The target was a NUDIX domain-containing protein from Chloroflexota, possibly a single domain of it: MTDRVSSAFMTQSSTILYDWTGAPVERLPSRIQCSASAFILNEQGHLLLQLRQDNRHWAMPGGRQDIGESITQTCVREVWEETGLRVRVKRLIGIYSDPTQFLVARYPGGEVVQICNMCFECEIIGGQLAISSESVDIGFYPPDALPEPVLLAHKIRIQDALAGAPQPFLR

The starting binder was a nanobody, numbered here sequentially along its chain: QVQLQESGGGLVQPGGSLRLSCAASGSTISEYLSGWYRQPPGKQREWVATIMRTGKIFYADSVKGRFAISRDNAKNTVYLQMNDLKPEDTAVYYCNAFRLLKKSWGQGTQVTVSS

Folding the sequences together gives this model.
């Protein structure tokens, strides 16, 4: 009888996973990556999204946690680097860690990683919106009229953020 | 499935007021992010106002201070009070309801501001 951890790994090797765009991934991720994403509304209640260069999908700002920082520091840093905005973290929207729910990233060069993401609601406190080299486009969009395509993993987080729930989602 | 029916459009002089209603049926409107869009003649549909599930309200800059969105849960209706109307407010006005990444639209109601 296999233990639960061993069974999960064996199931992963026999189960088709789907990456954050919804494309099938047929090999094991090489590592687990902690990351943050930022749900940011402007004064008009429009959501900040960027068009990613690597996969041509719209996504909330965010990225990988670096050694030496907390995950909320990751969120603030990635927003600044990617968008030029300064934000304050207001609350946790949810934790997104289930690899069967589009939490597998495919990077240029073929690396496949499993994502554990914390999504935060953030408030703009300064800066000026600017496009980074990681993005093709950036802008604020009404939440009910988002540009397409949006990363599937991010659609789930946006849906959760818009729900207005008092407790974070555990996904 | 929520179904939406707009009413209250019409012809009005500049500086006048109109109140649009968006009656919802089949679901409770307070469970939705709701709002108003408009389509001016020969232009694309543009956002006007939003009321979130939480009751938080947002406006386009062009209407801020003149328009007021509200929601009456007892009547299952979202309203748009339009004051100090200008010729550029002439458009077909659409309400929408948004939940679970799906939109529902009403049929639209014509607002014409004659100069």
């Amino acid at each position: 009888m296999t233990d639960r951890v061993s069974s999960a790994f064996m199931t992963q090797s026999s189960t088709i996973l789907y990456d954050w765009t919804g494309a099938p991934v047929e090999r094991l991720p090489s590592r687990i990556q902690c990351s943050a994403s930022a749900f940011i509304l402007n004064e008009q209640g429009h959501l900040l999204l960027q068009l990613r260069q690597d996969n041509r999908h719209w996504a909330m700002p965010g990225g990988r946690q670096d050694i030496g920082e907390s995950i909320t520091q990751t969120c603030v840093r990635e927003v600044w680097e990617e968008t030029g905005l300064r934000v304050r973290v207001k609350r946790l929207i949810g934790i997104y860690s289930d690899p069967t729910q589009f939490l597998v990233a495919r990077y240029p060069g073929g690396e496949v990683v499993q994502i554990c993401n914390m999504c935060f609601e953030c408030e703009i406190i300064g800066g000026q919106l600017a496009i980074s080299s990681e993005s093709v486009d950036i802008g604020f969009y009404p939440p009910d009229a988002l540009p397409e395509p949006v990363l599937l993993a991010h659609k789930i987080r946006i849906q959760d953020a818009l729900a207005g729930a008092p407790q974070p989602f555990l996904r | 499935q929520v179904q939406l029916q707009e009413s209250g459009g019409g012809l009005v002089q500049p500086g006048g007021s109109l109140r649009l209603s968006c009656a919802a049926s089949g679901s409770t409107i307070s469970e939705y992010l709701s709002g108003w869009y408009r389509q001016p003649p020969g232009k694309q549909r543009e956002w006007v106002a939003t009321i979130m599930r939480t009751g938080k309200i947002f406006y386009a800059d062009s209407v801020k201070g003149r328009f007021a969105i509200s929601r009456d849960n007892a009547k299952n209706t979202v309203y748009l009070q339009m004051n100090d109307l200008k010729p550029e407010d002439t458009a077909v006005y659409y309400c929408n309801a948004f939940r679970l990444l799906k939109k529902s639209w009403g049929q639209g109601t014509q607002v014409t501001v004659s100069s």

All structures and all judgments about binding below came from computation, and none from experiment.

## Variant 1: L101W

L101W, in the binder's CDR3, was expected to enhance affinity greatly. Leucine had touched only target K155. Tryptophan kept that contact, reached target L146 and I158, and hydrogen-bonded to Q159. Its broad ring probably covered nonpolar surface that leucine could not span. Elsewhere, binder R53 lost its hydrogen bond to the backbone of target A163, and binder F98 left target P143. This variant became the working design.

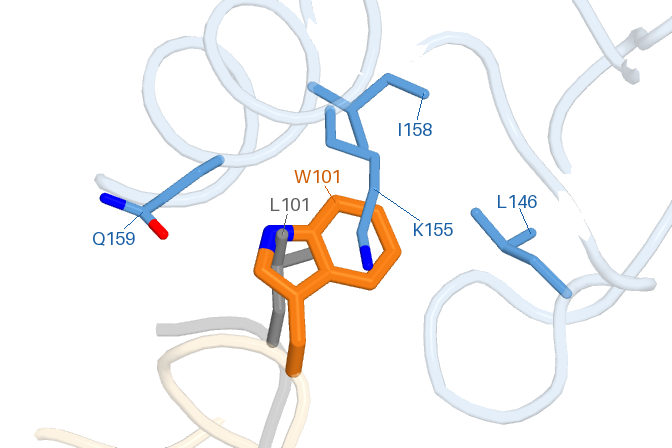
L101W is shown with target L146, K155, I158 and Q159, with the old side chain gray, the new one orange and target residues blue. Here and below, any dashes link polar atoms that lie close in one sampled model; the text counts only contacts that most of the models share.

## Variant 2: T54D

T54D, in CDR2, left the modelled interaction about as strong as before. Threonine had rested against target G164, whereas aspartate only grazed it, suggesting that this contact contributed little. The working design kept T54.

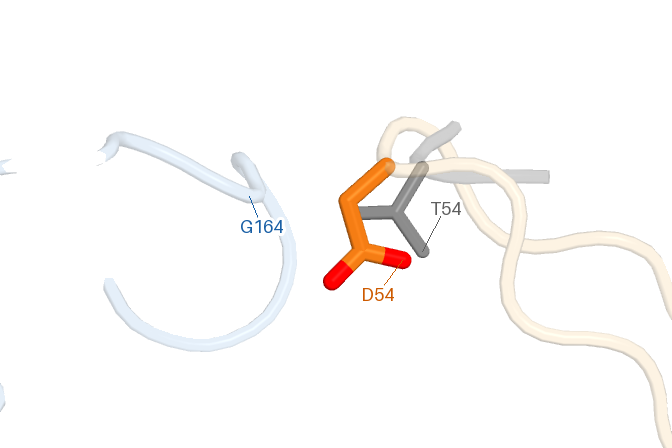
T54D is shown beside target G164.

## Variant 3: L33I

The predicted effect of L33I, in CDR1, was negative. Leucine had lain against the target's loop residues P143 and D144. Isoleucine met target L162 instead, and binder W101 lost its hydrogen bond to target Q159. The two side chains are equal in size, but isoleucine branches closer to the backbone, so shape was the likely problem. L33 stayed.

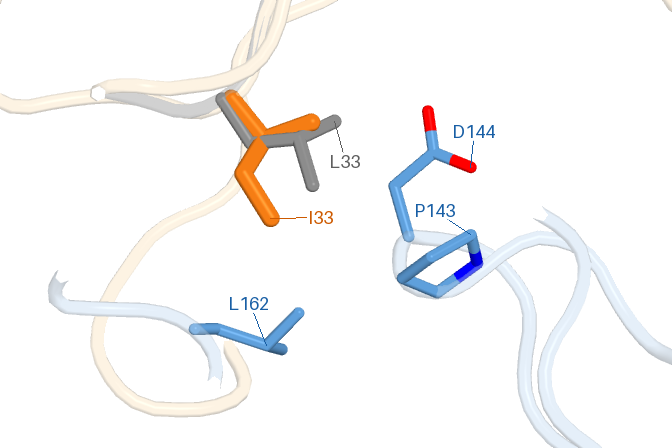
L33I is shown with target P143, D144 and L162.

## Variant 4: F58I

F58I, in CDR2, was expected to reduce affinity sharply. Phenylalanine had covered target Q44 and G45, but with isoleucine the binder could not be placed reliably, leaving no new contacts to interpret. Glycine leaves its backbone exposed, and a flat ring may suit such a surface better than a branched chain. F58 was retained.

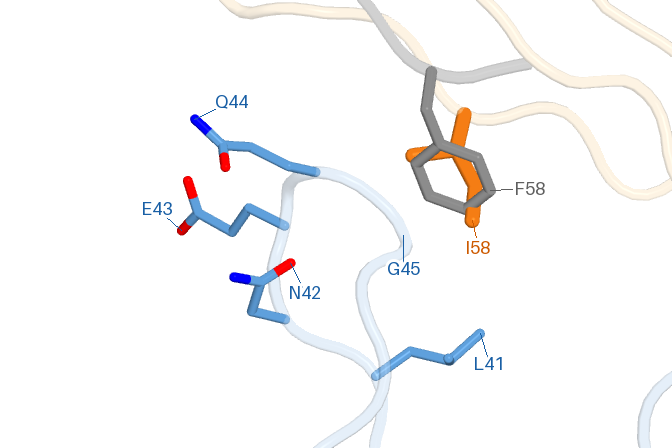
F58I is shown against the target stretch from L41 to G45.

## Variant 5: L33I/F98Y

Together, L33I/F98Y were predicted to be very harmful. Binder L33 had contacted target P143 and D144, and F98, in CDR3, had also leaned on D144. The variant gave no trustworthy binding arrangement. L33I alone had been less damaging, but this pair could not show whether tyrosine was unfavorable itself or only alongside isoleucine. Neither replacement was kept.

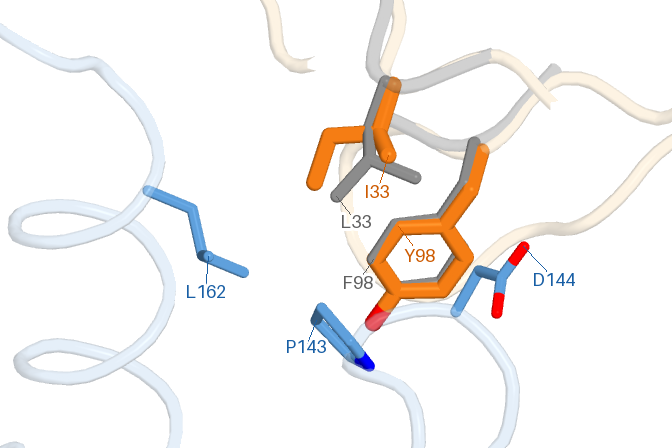
L33I/F98Y is shown with target P143, D144 and L162.

## Variant 6: M52F

With M52F, in CDR2, the modelled interaction got stronger. Methionine had merely brushed target L41, G45 and P143, while phenylalanine settled against L41 and L162. A rigid, bulky ring plausibly filled the space between these leucines better than a slender, flexible chain. A hydrogen bond also formed between binder D61 and target Q44. M52F joined the working design.

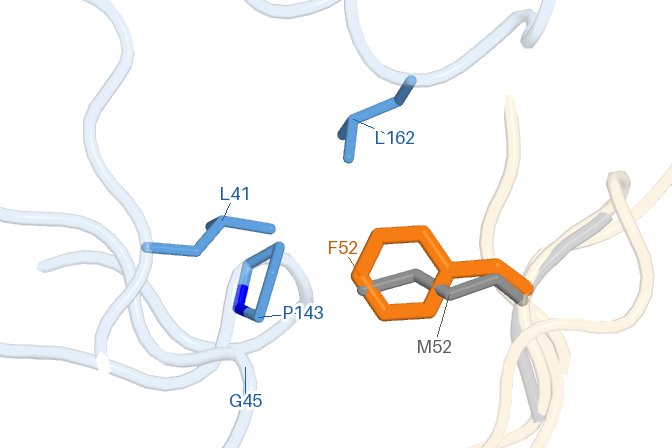
M52F is shown with target L41, G45, P143 and L162.

## Variant 7: N96K

N96K, in CDR3, was predicted to be helpful. Asparagine had offered target D144 a neutral hydrogen bond. Lysine lay along D144, hydrogen-bonded to its backbone and formed a salt bridge with its carboxylate. Binder K103 gave up its own contacts with D144, and the bond between binder D61 and target Q44 disappeared. Pairing opposite charges apparently outweighed those losses, and N96K was carried forward.

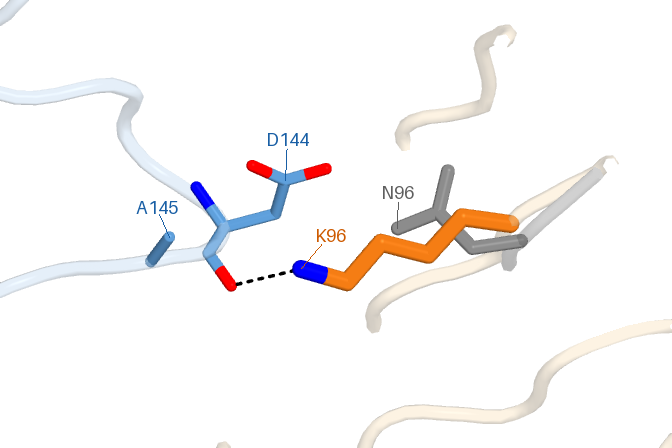
N96K is shown with target D144 and A145.

## Variant 8: W101Q

W101Q made the modelled interaction much weaker. Glutamine preserved the contact with target K155 and the hydrogen bond to Q159, but lost L146 and I158. The original leucine had missed those same residues, which pointed to nonpolar coverage as tryptophan's main contribution. The working design kept W101.

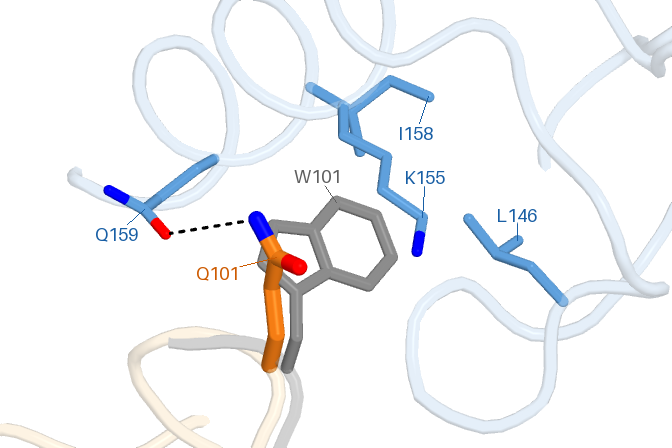
W101Q is shown with target L146, K155, I158 and Q159.

## Variant 9: K56R/L100N

K56R/L100N was expected to enhance affinity. In CDR2, lysine had sat near target K90, a like charge, whereas arginine formed a salt bridge with target E121. In CDR3, leucine had simply pressed against target Q159, whereas asparagine hydrogen-bonded to it. Each new side chain found a complementary polar partner, but neither was tested alone, so the gain belonged to the pair. Both entered the working design.

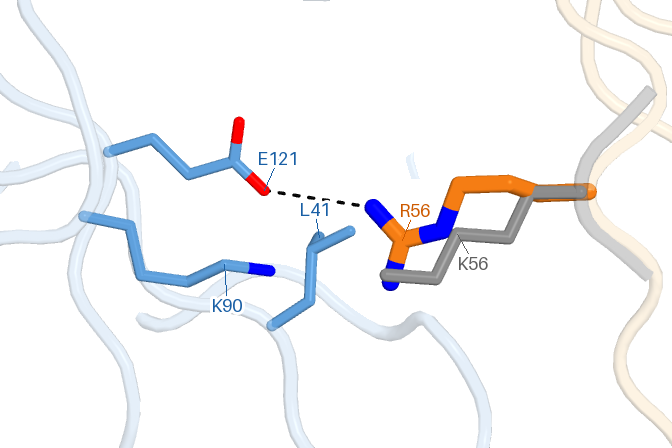
K56R is shown with target L41, K90 and E121.

## Variant 10: F98R

The predicted effect of F98R was strongly negative. Phenylalanine had rested on target D144, and with arginine the model found no dependable way to seat the binder. An acidic neighbor might seem to invite arginine, but binder K96 already paired with D144. The replacement may have crowded positive charges together while removing a useful ring. F98 stayed.

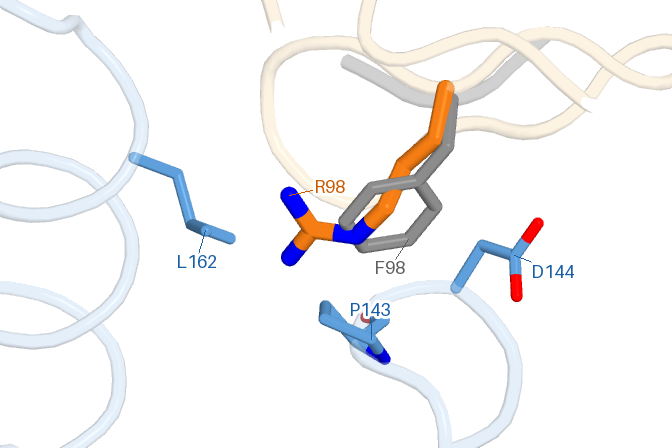
F98R is shown with target P143, D144 and L162.

## Variant 11: T28I

T28I, in CDR1, was predicted to be harmless, with no real benefit. Neither threonine nor isoleucine made lasting contact with the target, so the added hydrophobic surface presumably had nothing to meet. The replacement was not adopted.

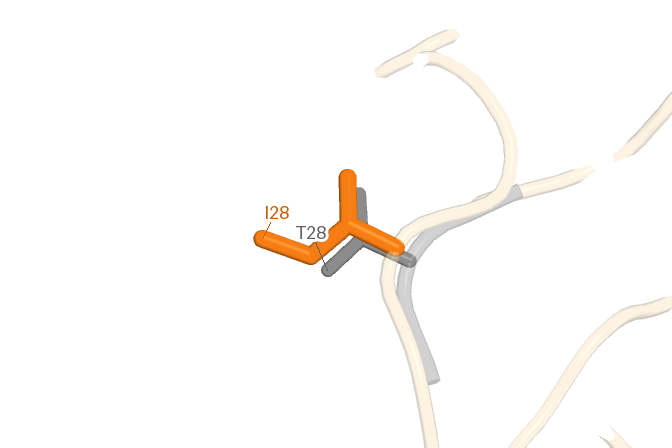
T28I is shown with no target residue near enough to draw.

## Variant 12: T54D

Tried again in the current working design, T54D had a positive predicted effect. As before, aspartate made only glancing contact with target G164, where threonine had sat more closely, so its own contacts did not explain the gain. Nearby, binder R53 recovered its hydrogen bond to the backbone of target A163, although binder R56 came close to the like-charged target R91. Aspartate may have acted indirectly, by positioning a loop that now also held F52 and R56. This time T54D was kept.

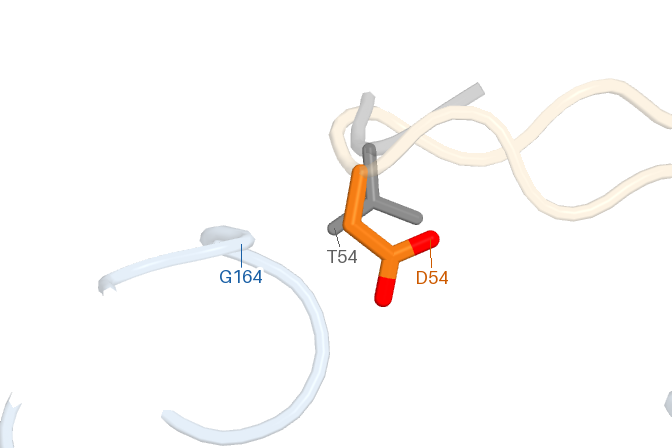
T54D is shown next to target G164.

## Variant 13: F58L

F58L was predicted to be very harmful. Phenylalanine had again been lying over target Q44 and G45, and leucine left the binder's placement uncertain. Two differently branched aliphatic residues had now fared poorly here, suggesting that hydrophobicity could not stand in for the ring's size and flatness. The working design retained F58.

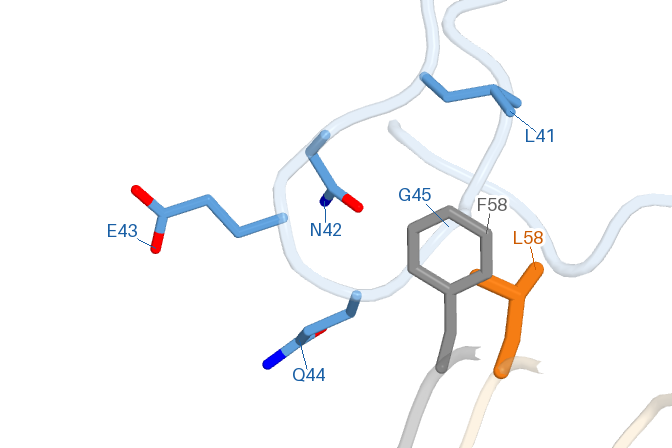
F58L is shown against target L41, N42, E43, Q44 and G45.

## Variant 14: W101Q

On its second test, W101Q was expected to reduce affinity, though less severely than before. Glutamine still touched target K155 and hydrogen-bonded to Q159. It again missed L146 and I158, and it lacked a hydrogen bond that tryptophan now made to the K155 backbone. The contacts did not explain the smaller penalty. W101 remained.

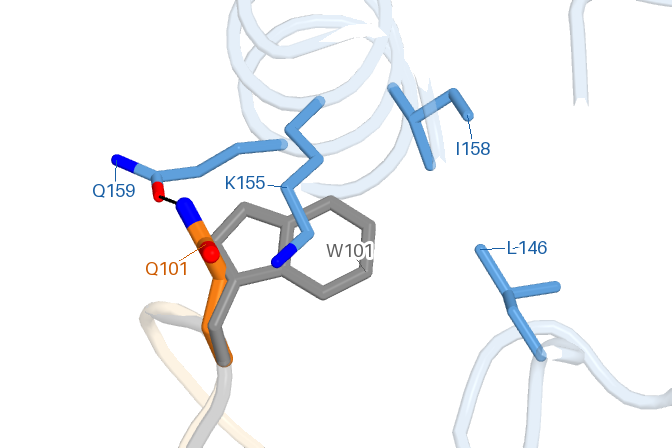
W101Q is shown beside target L146, K155, I158 and Q159.

## Variant 15: R53F

The modelled interaction got far weaker with R53F, in CDR2. Arginine had lain against target A163, at the end of a helix, and hydrogen-bonded to its backbone. Phenylalanine touched both L162 and A163 but could not make that bond, and binder W101 lost its hydrogen bond to target Q159. Helix ends expose backbone carbonyls, which probably favored a positively charged donor over a nonpolar ring. R53 was kept.

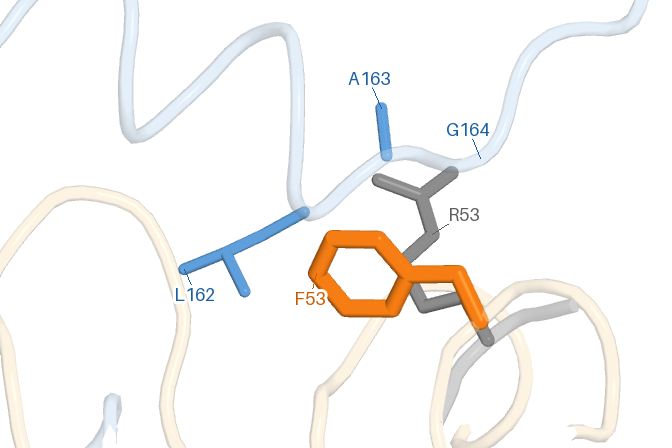
R53F is shown with target L162, A163 and G164.

## Variant 16: F52V

F52V was expected to reduce affinity greatly. Phenylalanine had spanned target L41 and L162, while the short valine lost L41 and scarcely reached L162. Binder W101 still touched target Q159 but no longer hydrogen-bonded to it. Together with methionine's loose fit, this suggested that the position needed enough bulk to engage both leucines. F52 stayed.

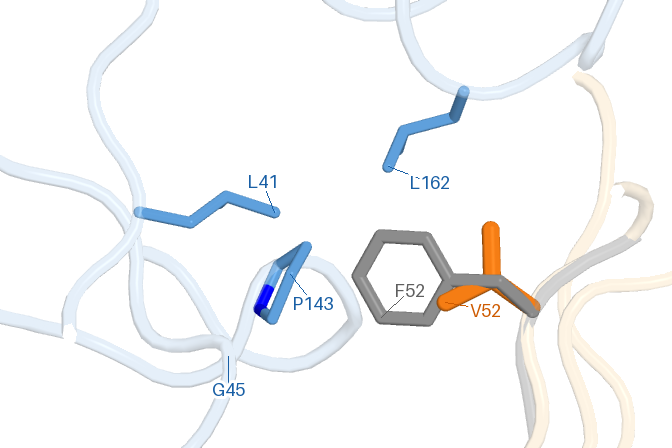
F52V is shown with target L41, G45, P143 and L162.

## Variant 17: F98Y

On its own, F98Y left predicted affinity essentially unchanged. Tyrosine rested on target D144 as phenylalanine had. Binder W101 gained contact with target V150, binder L33 lost a contact it had acquired with target L162, and both N100 and W101 lost their hydrogen bonds to target Q159. Those bonds therefore seemed dispensable in this setting. The ring tolerated a hydroxyl here, although the background differed from that of L33I/F98Y. The working design kept F98.

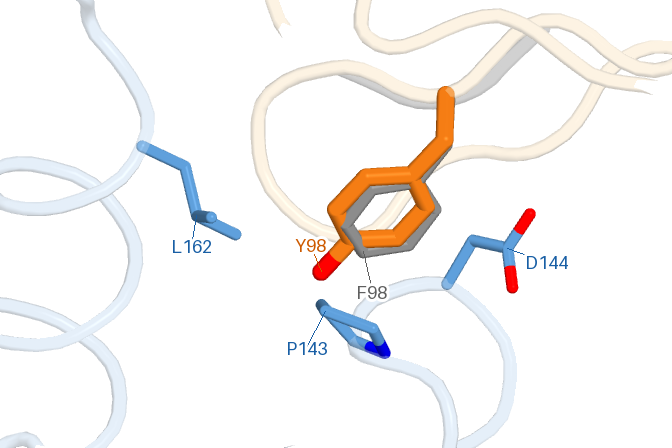
F98Y is shown with target P143, D144 and L162.

## The final design

The best design overall was variant 12, carrying M52F/T54D/K56R/N96K/L100N/W101 in place of the starting residues, with W101 coming from L101W. Its modelled interaction was far stronger than the starting binder's, and its interface was predicted with confidence.

Its sequence was: QVQLQESGGGLVQPGGSLRLSCAASGSTISEYLSGWYRQPPGKQREWVATIFRDGRIFYADSVKGRFAISRDNAKNTVYLQMNDLKPEDTAVYYCKAFRNWKKSWGQGTQVTVSS

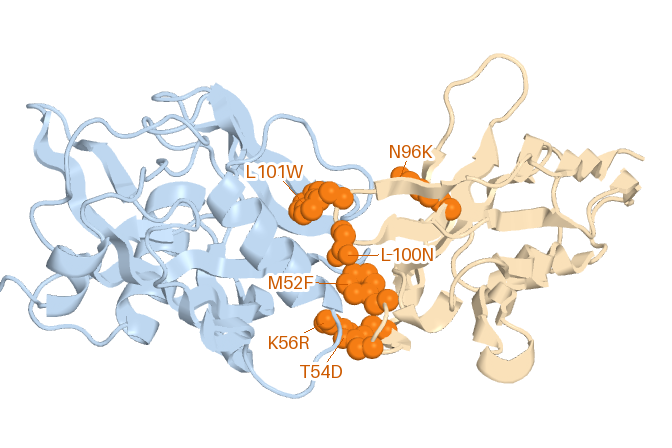
The whole final complex is shown with the target pale blue, the binder pale orange and the side chains that differ from the start as orange spheres.

## What the predictions favored

The predictions favored large aromatic side chains at three binder positions: W101 across target L146, K155 and I158, F52 between target L41 and L162, and F58 over target Q44 and G45. Binder position 98 accepted phenylalanine or tyrosine against target D144, while position 33 preferred leucine beside target P143 and D144.

Among polar contacts, they favored lysine at binder position 96 to pair with target D144, and arginine at 53 for the backbone of target A163. Binder R56, facing target E121, and N100, facing target Q159, were supported only as a pair. D54 helped only in the later background, and position 28 appeared unimportant. The framework residues Y37, on target D144, and W47, on target Q44 and H46, also belonged to the interface but were never varied.

The predictions argued against smaller, nonaromatic side chains at binder positions 52, 58 and 101, and against isoleucine at 33, phenylalanine at 53 and arginine at 98.